Working through a nanobody interface on a bacterial cupredoxin domain

The target is a cupredoxin domain-containing protein from Pseudomonadota. Cupredoxin domains are compact beta-sandwich folds, many of which bind copper. The binder is a nanobody, a single antibody domain of 116 residues, and both chains are numbered sequentially from their first residue as shown.

Target sequence: MKKLLISLFFLAPALALAQTPEFRITIKDHRFTPAEVRVPANKKIKLIVANEDSTSEEFESHPLNREKVIPGKSKAQIFIGPLKPGRYPFVGEFHEATAKGVIVAE

Starting binder sequence: QVQLQESGGGLVQAGGSLRLSCAASGNVSSDDPMGWYRQAPGKEREFVAGIDTDGTNYADSVKGRFTISRDNAKNTVYLQMNSLKPEDTAVYYCAALVASELFKYWGQGTQVTVSS

Structure prediction before any mutation:
């Protein structure tokens, strides 16, 4: 019995094709919307933070280790994670009384 | 390049007042937010007051006692601190969000000590 059944048994799933999950947050009237953002744990995450106010804001989070200045009427991409399951608070730097939010990794 | 220089700190009795100043040099626009933070020994730095073209905002712990103001002609921000309490004892830092540089700058800090 001749055999030449080599080489086509390896089905590599398209693992590298998984897109980075993207989540959008809007700053308006010095508030984040949504204020709670649920993201998958253990994955790299792309946040799109759009500042609709005319004044600059800073997305600030010590647990996320991120500080990003976002000029008025502009947006920024902020990459976070992979995050362990948990809650990761963030604020708008100079509007902390109103600009509050949390990333929930689950 | 931006530099922030705080002044006006010192020792004061409880119930007293101090006025802090923060002079900004370099490319800081009047549209750039500025404000004050403080850090007490063994604690994290916390927000105190901020000012921008939309107005002012304050931490709950200082509302009604502290007033932030800005003199755009001098590129200087002030913190008027009234009715001071021992828990206000901290190093006070000025900060600016400079949009043209996409950067937050900090001053070196000024010590405020409120004795009982």
């Amino acid at each position: 019995m001749k055999k030449l059944l080599i080489s086509l048994f390896f089905l590599a799933p398209a693992l590298a094709l998984a897109q980075t999950p993207e989540f959008r947050i809007t700053i308006k009237d010095h508030r984040f919307t949504p204020a709670e953002v649920r993201v998958p744990a253990n994955k790299k995450i792309k946040l799109i933070v759009a500042n609709e106010d005319s004044t600059s804001e800073e997305f600030e989070s010590h647990p996320l280790n991120r500080e990003k200045v976002i000029p008025g009427k502009s947006k920024a991409q902020i990459f976070i994670g992979p995050l362990k399951p948990g809650r990761y608070p963030f604020v708008g730097e100079f509007h902390e009384a109103t600009a509050k939010g949390v990333i929930v990794a689950e | 390049q931006v530099q922030l220089q705080e002044s006006g700190g010192g020792l004061v009795q409880a119930g007293g007042s101090l006025r802090l100043s923060c002079a900004a040099s370099g490319n800081v626009s009047s549209d750039d937010p500025m404000g004050w933070y403080r850090q007490a020994p063994g604690k994290e730095r916390e927000f105190v007051a901020g000012i921008d073209t939309d107005g002012t905002n304050y931490a709950d712990s200082v509302k009604g006692r502290f007033t932030i103001s800005r003199d755009n002609a001098k590129n200087t921000v002030y913190l008027q601190m009234n009715s001071l309490k021992p828990e206000d004892t901290a190093v006070y830092y000025c900060a600016a969000l400079v949009a043209s540089e996409l950067f937050k700058y900090w001053g070196q800090g000024t010590q405020v000590t409120v004795s009982s």

The site on the target combines strand residues with neighbouring loops. Its most obvious feature is a cluster of acids, E57, E58, E60, E67 and E93, with K68 set among them. Beside it lie the aromatic F94, the histidines H30 and H95, the small residues S54, T55 and S56, and P71.

In the starting design, the binder's K104 faced the acids, while its L97 sat against E57, E58 and F94. P33, Y37, F47 and A95 also touched F94. D52, D54 and N57 covered the side with the histidines, and A99 and L102 met P71. Structures and binding outcomes alike were computed, not measured, so the effects below are plausible but remain predictions. Each mutant was compared with the incumbent, the best design so far.

1. The first mutant carried A99K. A99, in CDR3, was a small residue resting against the target's P71. Binding affinity following A99K was predicted to turn out lower, and the starting design stayed the incumbent. The model could not place K99 reliably, so no new contacts can be read. A plausible reason is size and charge: a long, charged chain replaced a small one beside a nonpolar proline.

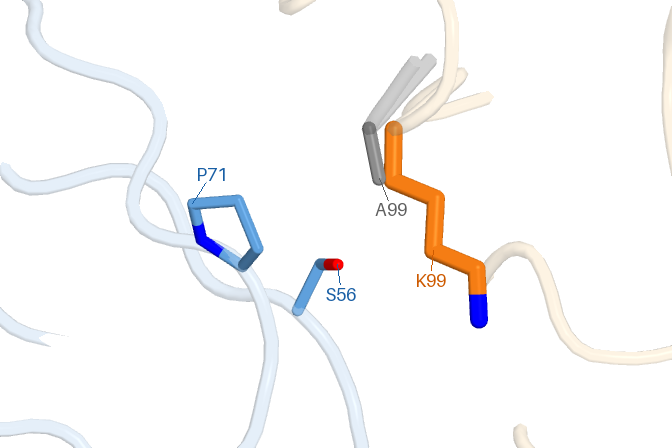
Close-up of A99K, with the old side chain in gray, the new one in orange and the target's S56 and P71 in blue. Each close-up shows one of several predicted models, with close polar atoms joined by dashes; the text follows the consensus of the predictions, so the two can differ.

2. The next edit was K104R, also in CDR3. K104 packed on the target's E58 and formed salt bridges with E58, E60, E67 and E93. With K104R introduced, the predicted affinity of the binder for the target held steady, and the edit was not carried forward. R104 kept all four salt bridges and added packing on E93 and F94. The likely reading is that the positive charge matters here, and that either basic residue can supply it.

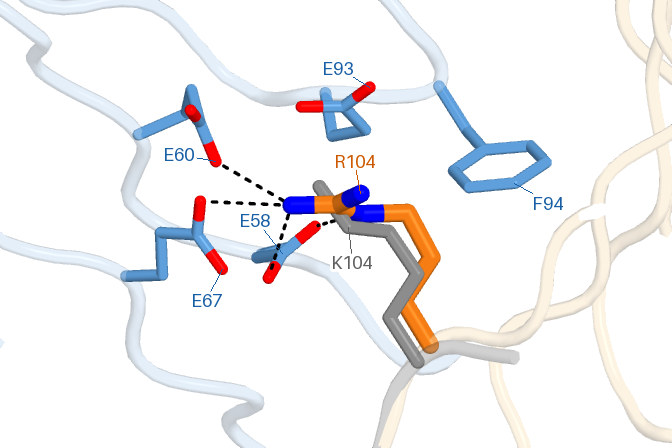
Close-up of K104R with the target's E58, E60, E67, E93 and F94.

3. K104A was then tried at the same position, where the lysine was engaged with the four acids described above. K104A was predicted to be detrimental to binding the target, relative to the incumbent, which was retained. No trustworthy placement came out for A104. Alanine has no charge to offer the acids, which probably explains the loss.

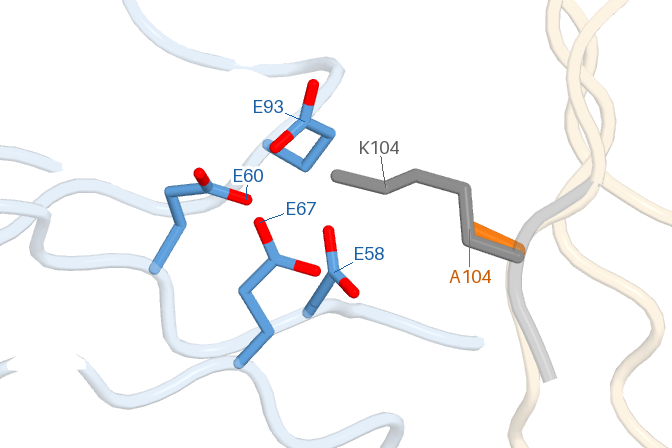
Close-up of K104A, laid onto the earlier design's pose, with the target's E58, E60, E67 and E93.

4. P33G changed CDR1, where P33 packed on the target's S56 and F94. Predicted standing of the P33G mutant against the incumbent: it underperformed, and the incumbent stood. The new interface was not modelled with confidence. Glycine has no side chain with which to replace the proline's packing, and that may be the cause.

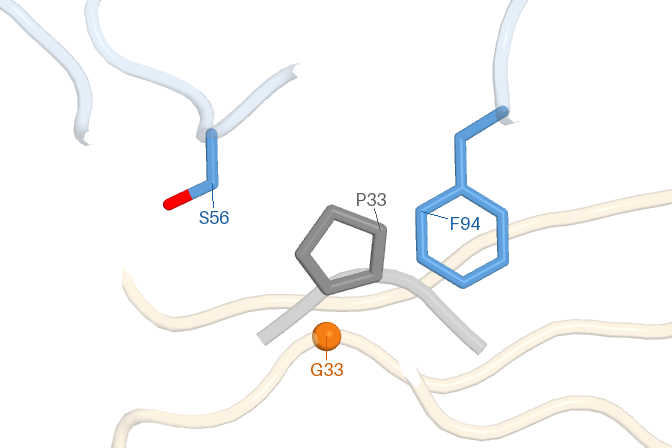
Close-up of P33G with the target's S56 and F94.

5. This mutant paired D54V in CDR2 with L97Y in CDR3. D54 packed on the target's H30 and hydrogen-bonded to it; L97 packed on E57, E58 and F94. Binding affinity following D54V and L97Y was predicted to turn out lower, so neither edit was kept. Neither new side chain could be positioned dependably. Valine cannot make the aspartate's side-chain hydrogen bond, but the pair does not show which edit did the harm.

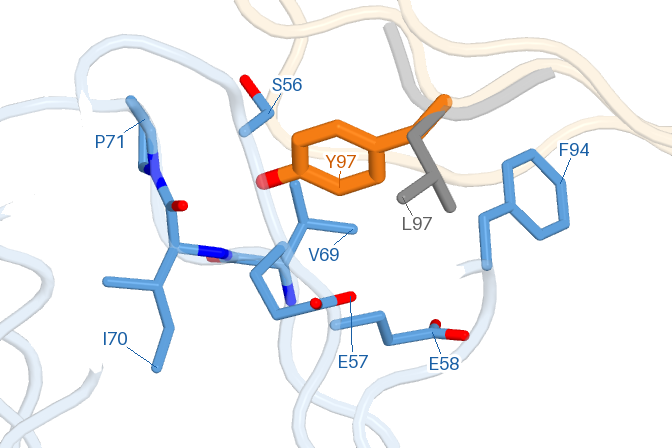
Close-up of L97Y, laid onto the earlier design's pose, with the target's S56, E57, E58, V69, I70, P71 and F94.

6. D52S and L97R came together. D52, in CDR2, packed on the target's T55 and hydrogen-bonded to H95, while L97 held its place against E57, E58 and F94. With D52S and L97R introduced, the predicted affinity of the binder for the target fell, and the incumbent was unchanged. The modelled pose was too uncertain to yield contacts. Arginine's charge might have been expected to suit the nearby acids, yet it did not rescue the pair; the share of each edit is unknown.

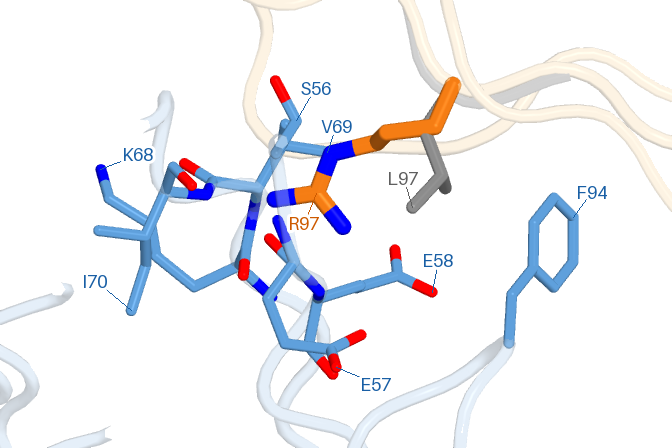
Close-up of L97R, laid onto the earlier design's pose, with the target's S56, E57, E58, K68, V69, I70 and F94.

7. L97Q tested position 97 alone, replacing the leucine that packed on E57, E58 and F94. L97Q was likely, by prediction, to be detrimental to binding the target relative to the incumbent, and it was dropped. Q97 had no reliable modelled position. Glutamine is similar in length but polar, so the loss of a greasy surface against F94 is a reasonable suspect.

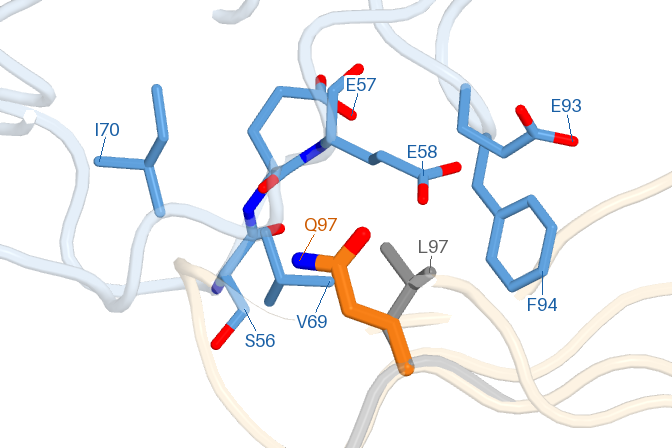
Close-up of L97Q, laid onto the earlier design's pose, with the target's S56, E57, E58, V69, I70, E93 and F94.

8. L97N put a shorter amide in place of the same leucine and its contacts with E57, E58 and F94. Predicted standing of the L97N mutant against the incumbent: it underperformed, and the leucine stayed. Again the model gave no dependable view of the new contacts. Asparagine is both smaller and more polar than leucine, and either difference could weaken the packing.

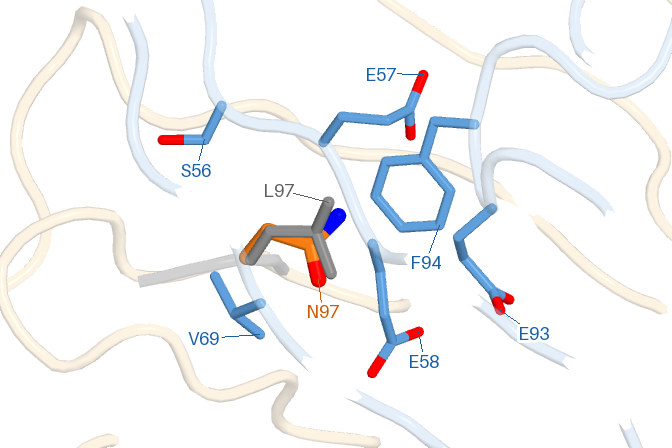
Close-up of L97N, laid onto the earlier design's pose, with the target's S56, E57, E58, V69, E93 and F94.

9. L97V kept the position nonpolar but shortened the side chain that had reached E57, E58 and F94. Binding affinity following L97V was predicted to turn out lower, leaving the incumbent in place. V97 could not be located with confidence. Since valine is also hydrophobic, its smaller size is the likelier problem.

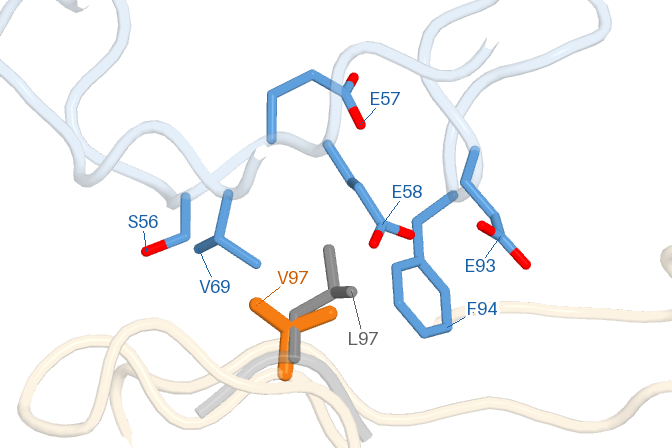
Close-up of L97V with the target's S56, E57, E58, V69, E93 and F94.

10. T53F changed a CDR2 residue that only grazed the target's T55. With T53F introduced, the predicted affinity of the binder for the target fell, and the edit was set aside. No firm contacts emerged for F53. A bulky aromatic may be hard to fit where a small threonine had made so little contact.

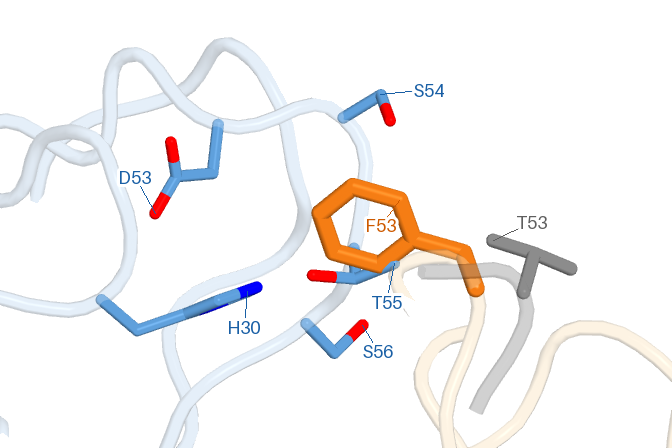
Close-up of T53F, laid onto the earlier design's pose, with the target's H30, D53, S54, T55 and S56.

11. L97F enlarged the side chain at position 97, where leucine packed on E57, E58 and F94. L97F was predicted to be detrimental to binding the target, relative to the incumbent, which remained. The placement of F97 was not reliable. Phenylalanine is hydrophobic but larger and flatter, so leucine's particular size and shape appear to matter, as well as its greasiness.

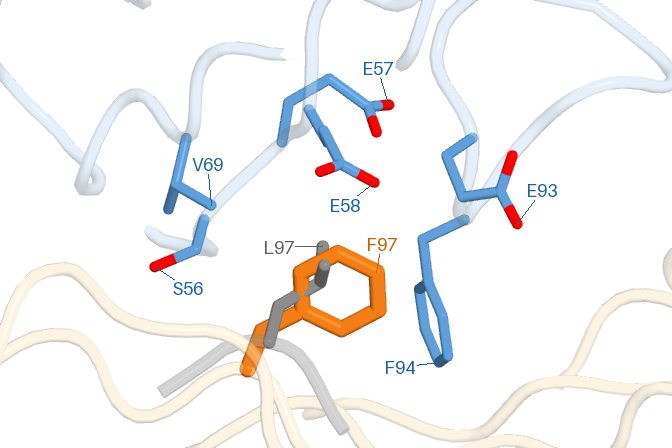
Close-up of L97F with the target's S56, E57, E58, V69, E93 and F94.

12. K104W returned to the lysine that packed on E58 and bridged E58, E60, E67 and E93. Predicted standing of the K104W mutant against the incumbent: it underperformed, and K104 was retained. The model did not settle on a credible position for W104. Tryptophan is large but uncharged, so bulk probably cannot stand in for a positive charge among these acids.

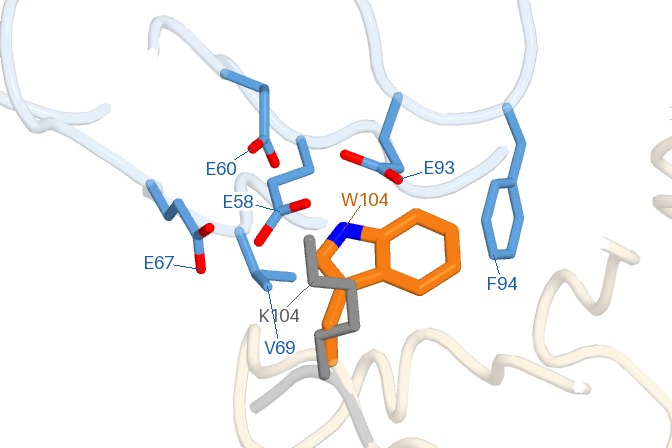
Close-up of K104W, laid onto the earlier design's pose, with the target's E58, E60, E67, V69, E93 and F94.

13. G50P and D52E were made together in CDR2. G50 made only slight contact with the target's F94; D52 packed on T55 and hydrogen-bonded to H95. Binding affinity following G50P and D52E was predicted to turn out lower, and neither edit was adopted. Both new residues lacked a dependable placement. Proline is far more rigid than glycine and may have disturbed the loop, although the longer acid could equally have contributed.

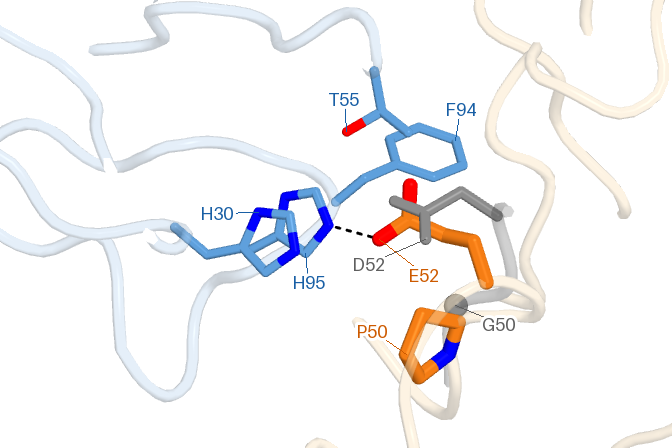
Close-up of G50P and D52E with the target's H30, T55, F94 and H95.

14. D52S appeared again, now with L102T in CDR3. D52 still contacted T55 and H95, and L102 packed on the target's P71. With D52S and L102T introduced, the predicted affinity of the binder for the target fell, so the incumbent held. Its contacts could not be read with any certainty. Both replacements are small and polar, but the mutant cannot say which one cost more.

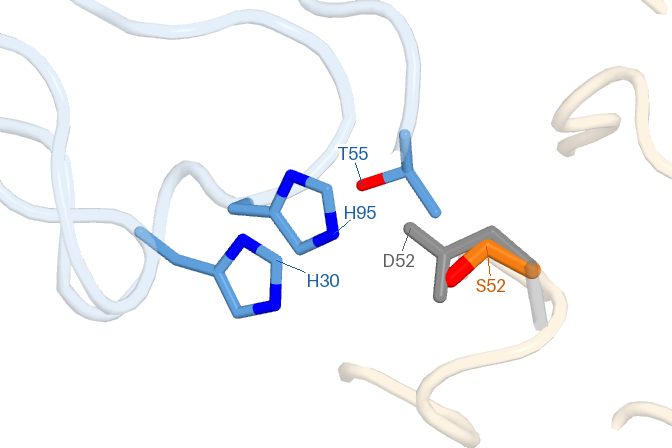
Close-up of D52S with the target's H30, T55 and H95.

15. A95T and F103K were both in CDR3. A95 packed on the target's F94, and F103 made only marginal contact with V69. A95T with F103K was predicted to be beneficial for binding the target, relative to the incumbent, and the double mutant became the new incumbent. T95 still packed on F94 and K103 still only brushed V69. Elsewhere, Y37 gained a hydrogen bond to E96 and D54 gained packing on T55. The direct contacts at the two edited positions do not explain the gain, and the edits were never separated.

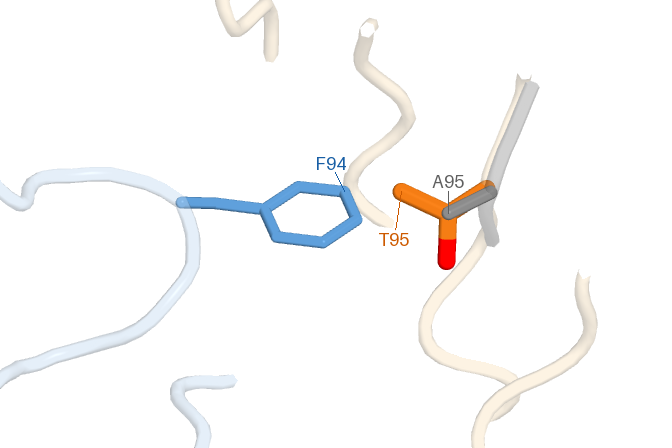
Close-up of A95T with the target's F94.

16. L102E was built on that double mutant. L102 packed on the target's P71. Predicted standing of the L102E mutant against the incumbent: it outperformed it, and L102E was carried forward. E102 kept the packing on P71 and added a salt bridge with K68. L97 gained contact with S56, while D54 lost its packing on H30 and T55. The new pairing of opposite charges is the likeliest source of the improvement.

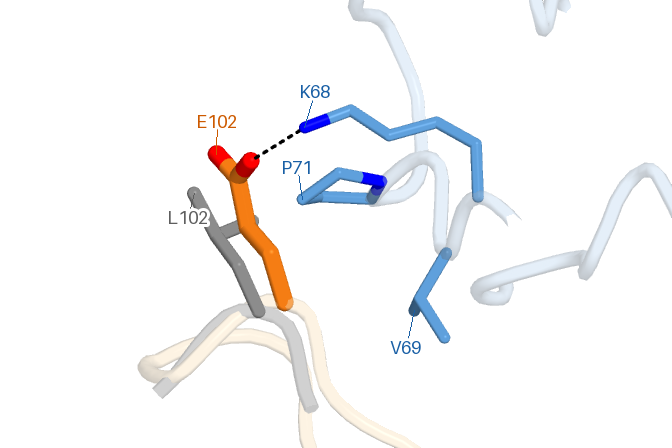
Close-up of L102E with the target's K68, V69 and P71.

17. P33I and G35T were introduced together in CDR1. P33 packed on the target's S56 and F94, and G35 lightly touched F94. Binding affinity following P33I and G35T was predicted to turn out far lower, and the incumbent was kept. No confident arrangement was found for either residue. Both edits add branched side chains beside F94, so crowding is possible, but their separate effects are unknown.

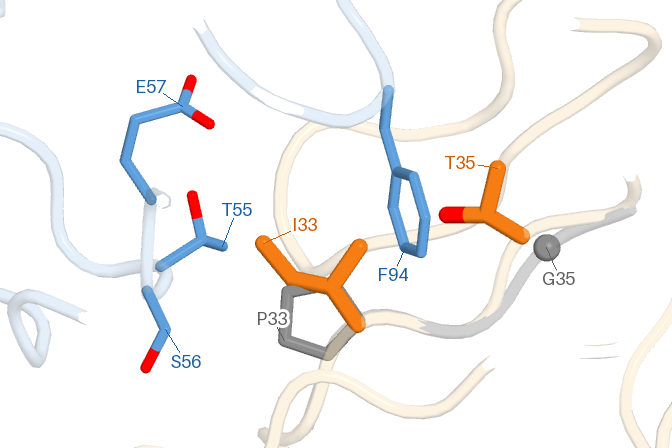
Close-up of P33I and G35T, laid onto the earlier design's pose, with the target's T55, S56, E57 and F94.

18. D52L was made in CDR2. In the incumbent, D52 packed on the target's T55, and its earlier hydrogen bond to H95 was no longer modelled. With D52L introduced, the predicted affinity of the binder for the target rose, and the mutant became the incumbent. L52 packed on both T55 and H95, although L97 lost its packing on E58. The larger hydrophobic side chain probably covers this part of the target better.

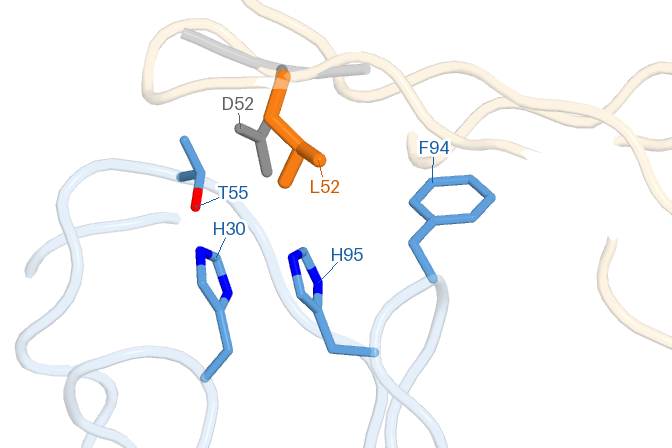
Close-up of D52L with the target's H30, T55, F94 and H95.

19. L52T altered the newly installed leucine, which packed on T55 and H95. L52T was predicted to be strongly detrimental to binding the target, relative to the incumbent, and was rejected. T52 kept T55 but lost H95. F47 gained packing on E96, and L97 regained E58 but lost E93. Threonine is shorter and more polar, so reduced hydrophobic packing is a likely reason for the large drop.

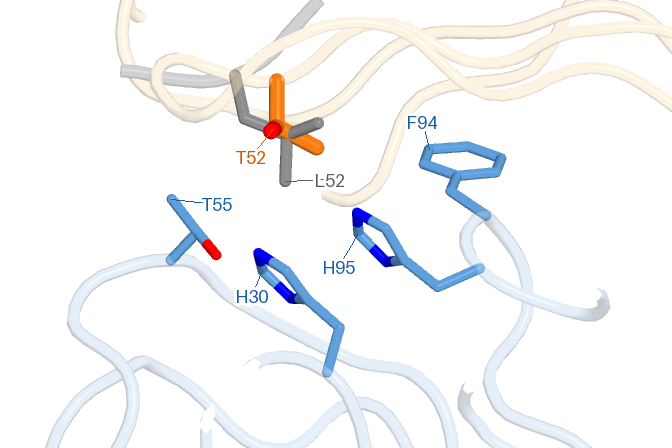
Close-up of L52T with the target's H30, T55, F94 and H95.

The best design overall was therefore the one carrying A95T, F103K, L102E and D52L, and its predicted binding was far better than that of the starting design. Its interface was modelled with confidence, though whether it binds in reality is unknown.

Final binder sequence: QVQLQESGGGLVQAGGSLRLSCAASGNVSSDDPMGWYRQAPGKEREFVAGILTDGTNYADSVKGRFTISRDNAKNTVYLQMNSLKPEDTAVYYCTALVASEEKKYWGQGTQVTVSS

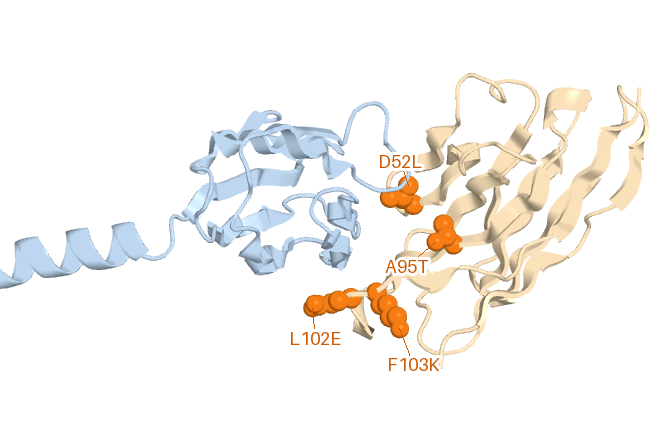
The whole final complex, with the target in pale blue, the binder in pale orange and the side chains that differ from the start as orange spheres.

What this target wants from a binder, as far as the predictions go, is charge matched to charge at one end and snug nonpolar packing elsewhere. At position 104 they favor a basic residue facing E58, E60, E67 and E93: arginine matched lysine, while alanine and tryptophan both lost. At 102 they favor glutamate, which can reach K68 and still pack on P71; threonine there was tried only alongside D52S, so its own effect is uncertain.

Position 97 is the strictest. Leucine packs in the middle of the site, against F94 and its neighbours, and valine, phenylalanine, glutamine and asparagine each fared worse alone. Tyrosine and arginine also failed, but only in pairs. At 52 the predictions favor leucine against T55 and H95, over both the original aspartate and threonine; serine and glutamate appeared only in losing pairs.

P33 is best left as it is, since glycine lost alone and isoleucine lost badly together with G35T. A99 should stay small beside P71 rather than become lysine, and T53 should not become phenylalanine. A95T and F103K are worth keeping as a pair, with the credit between them unresolved. Y37, F47 and N57 were never varied; their modelled contacts with E93, F94, E96 and H95 are a reason to preserve them, not proof that they are essential.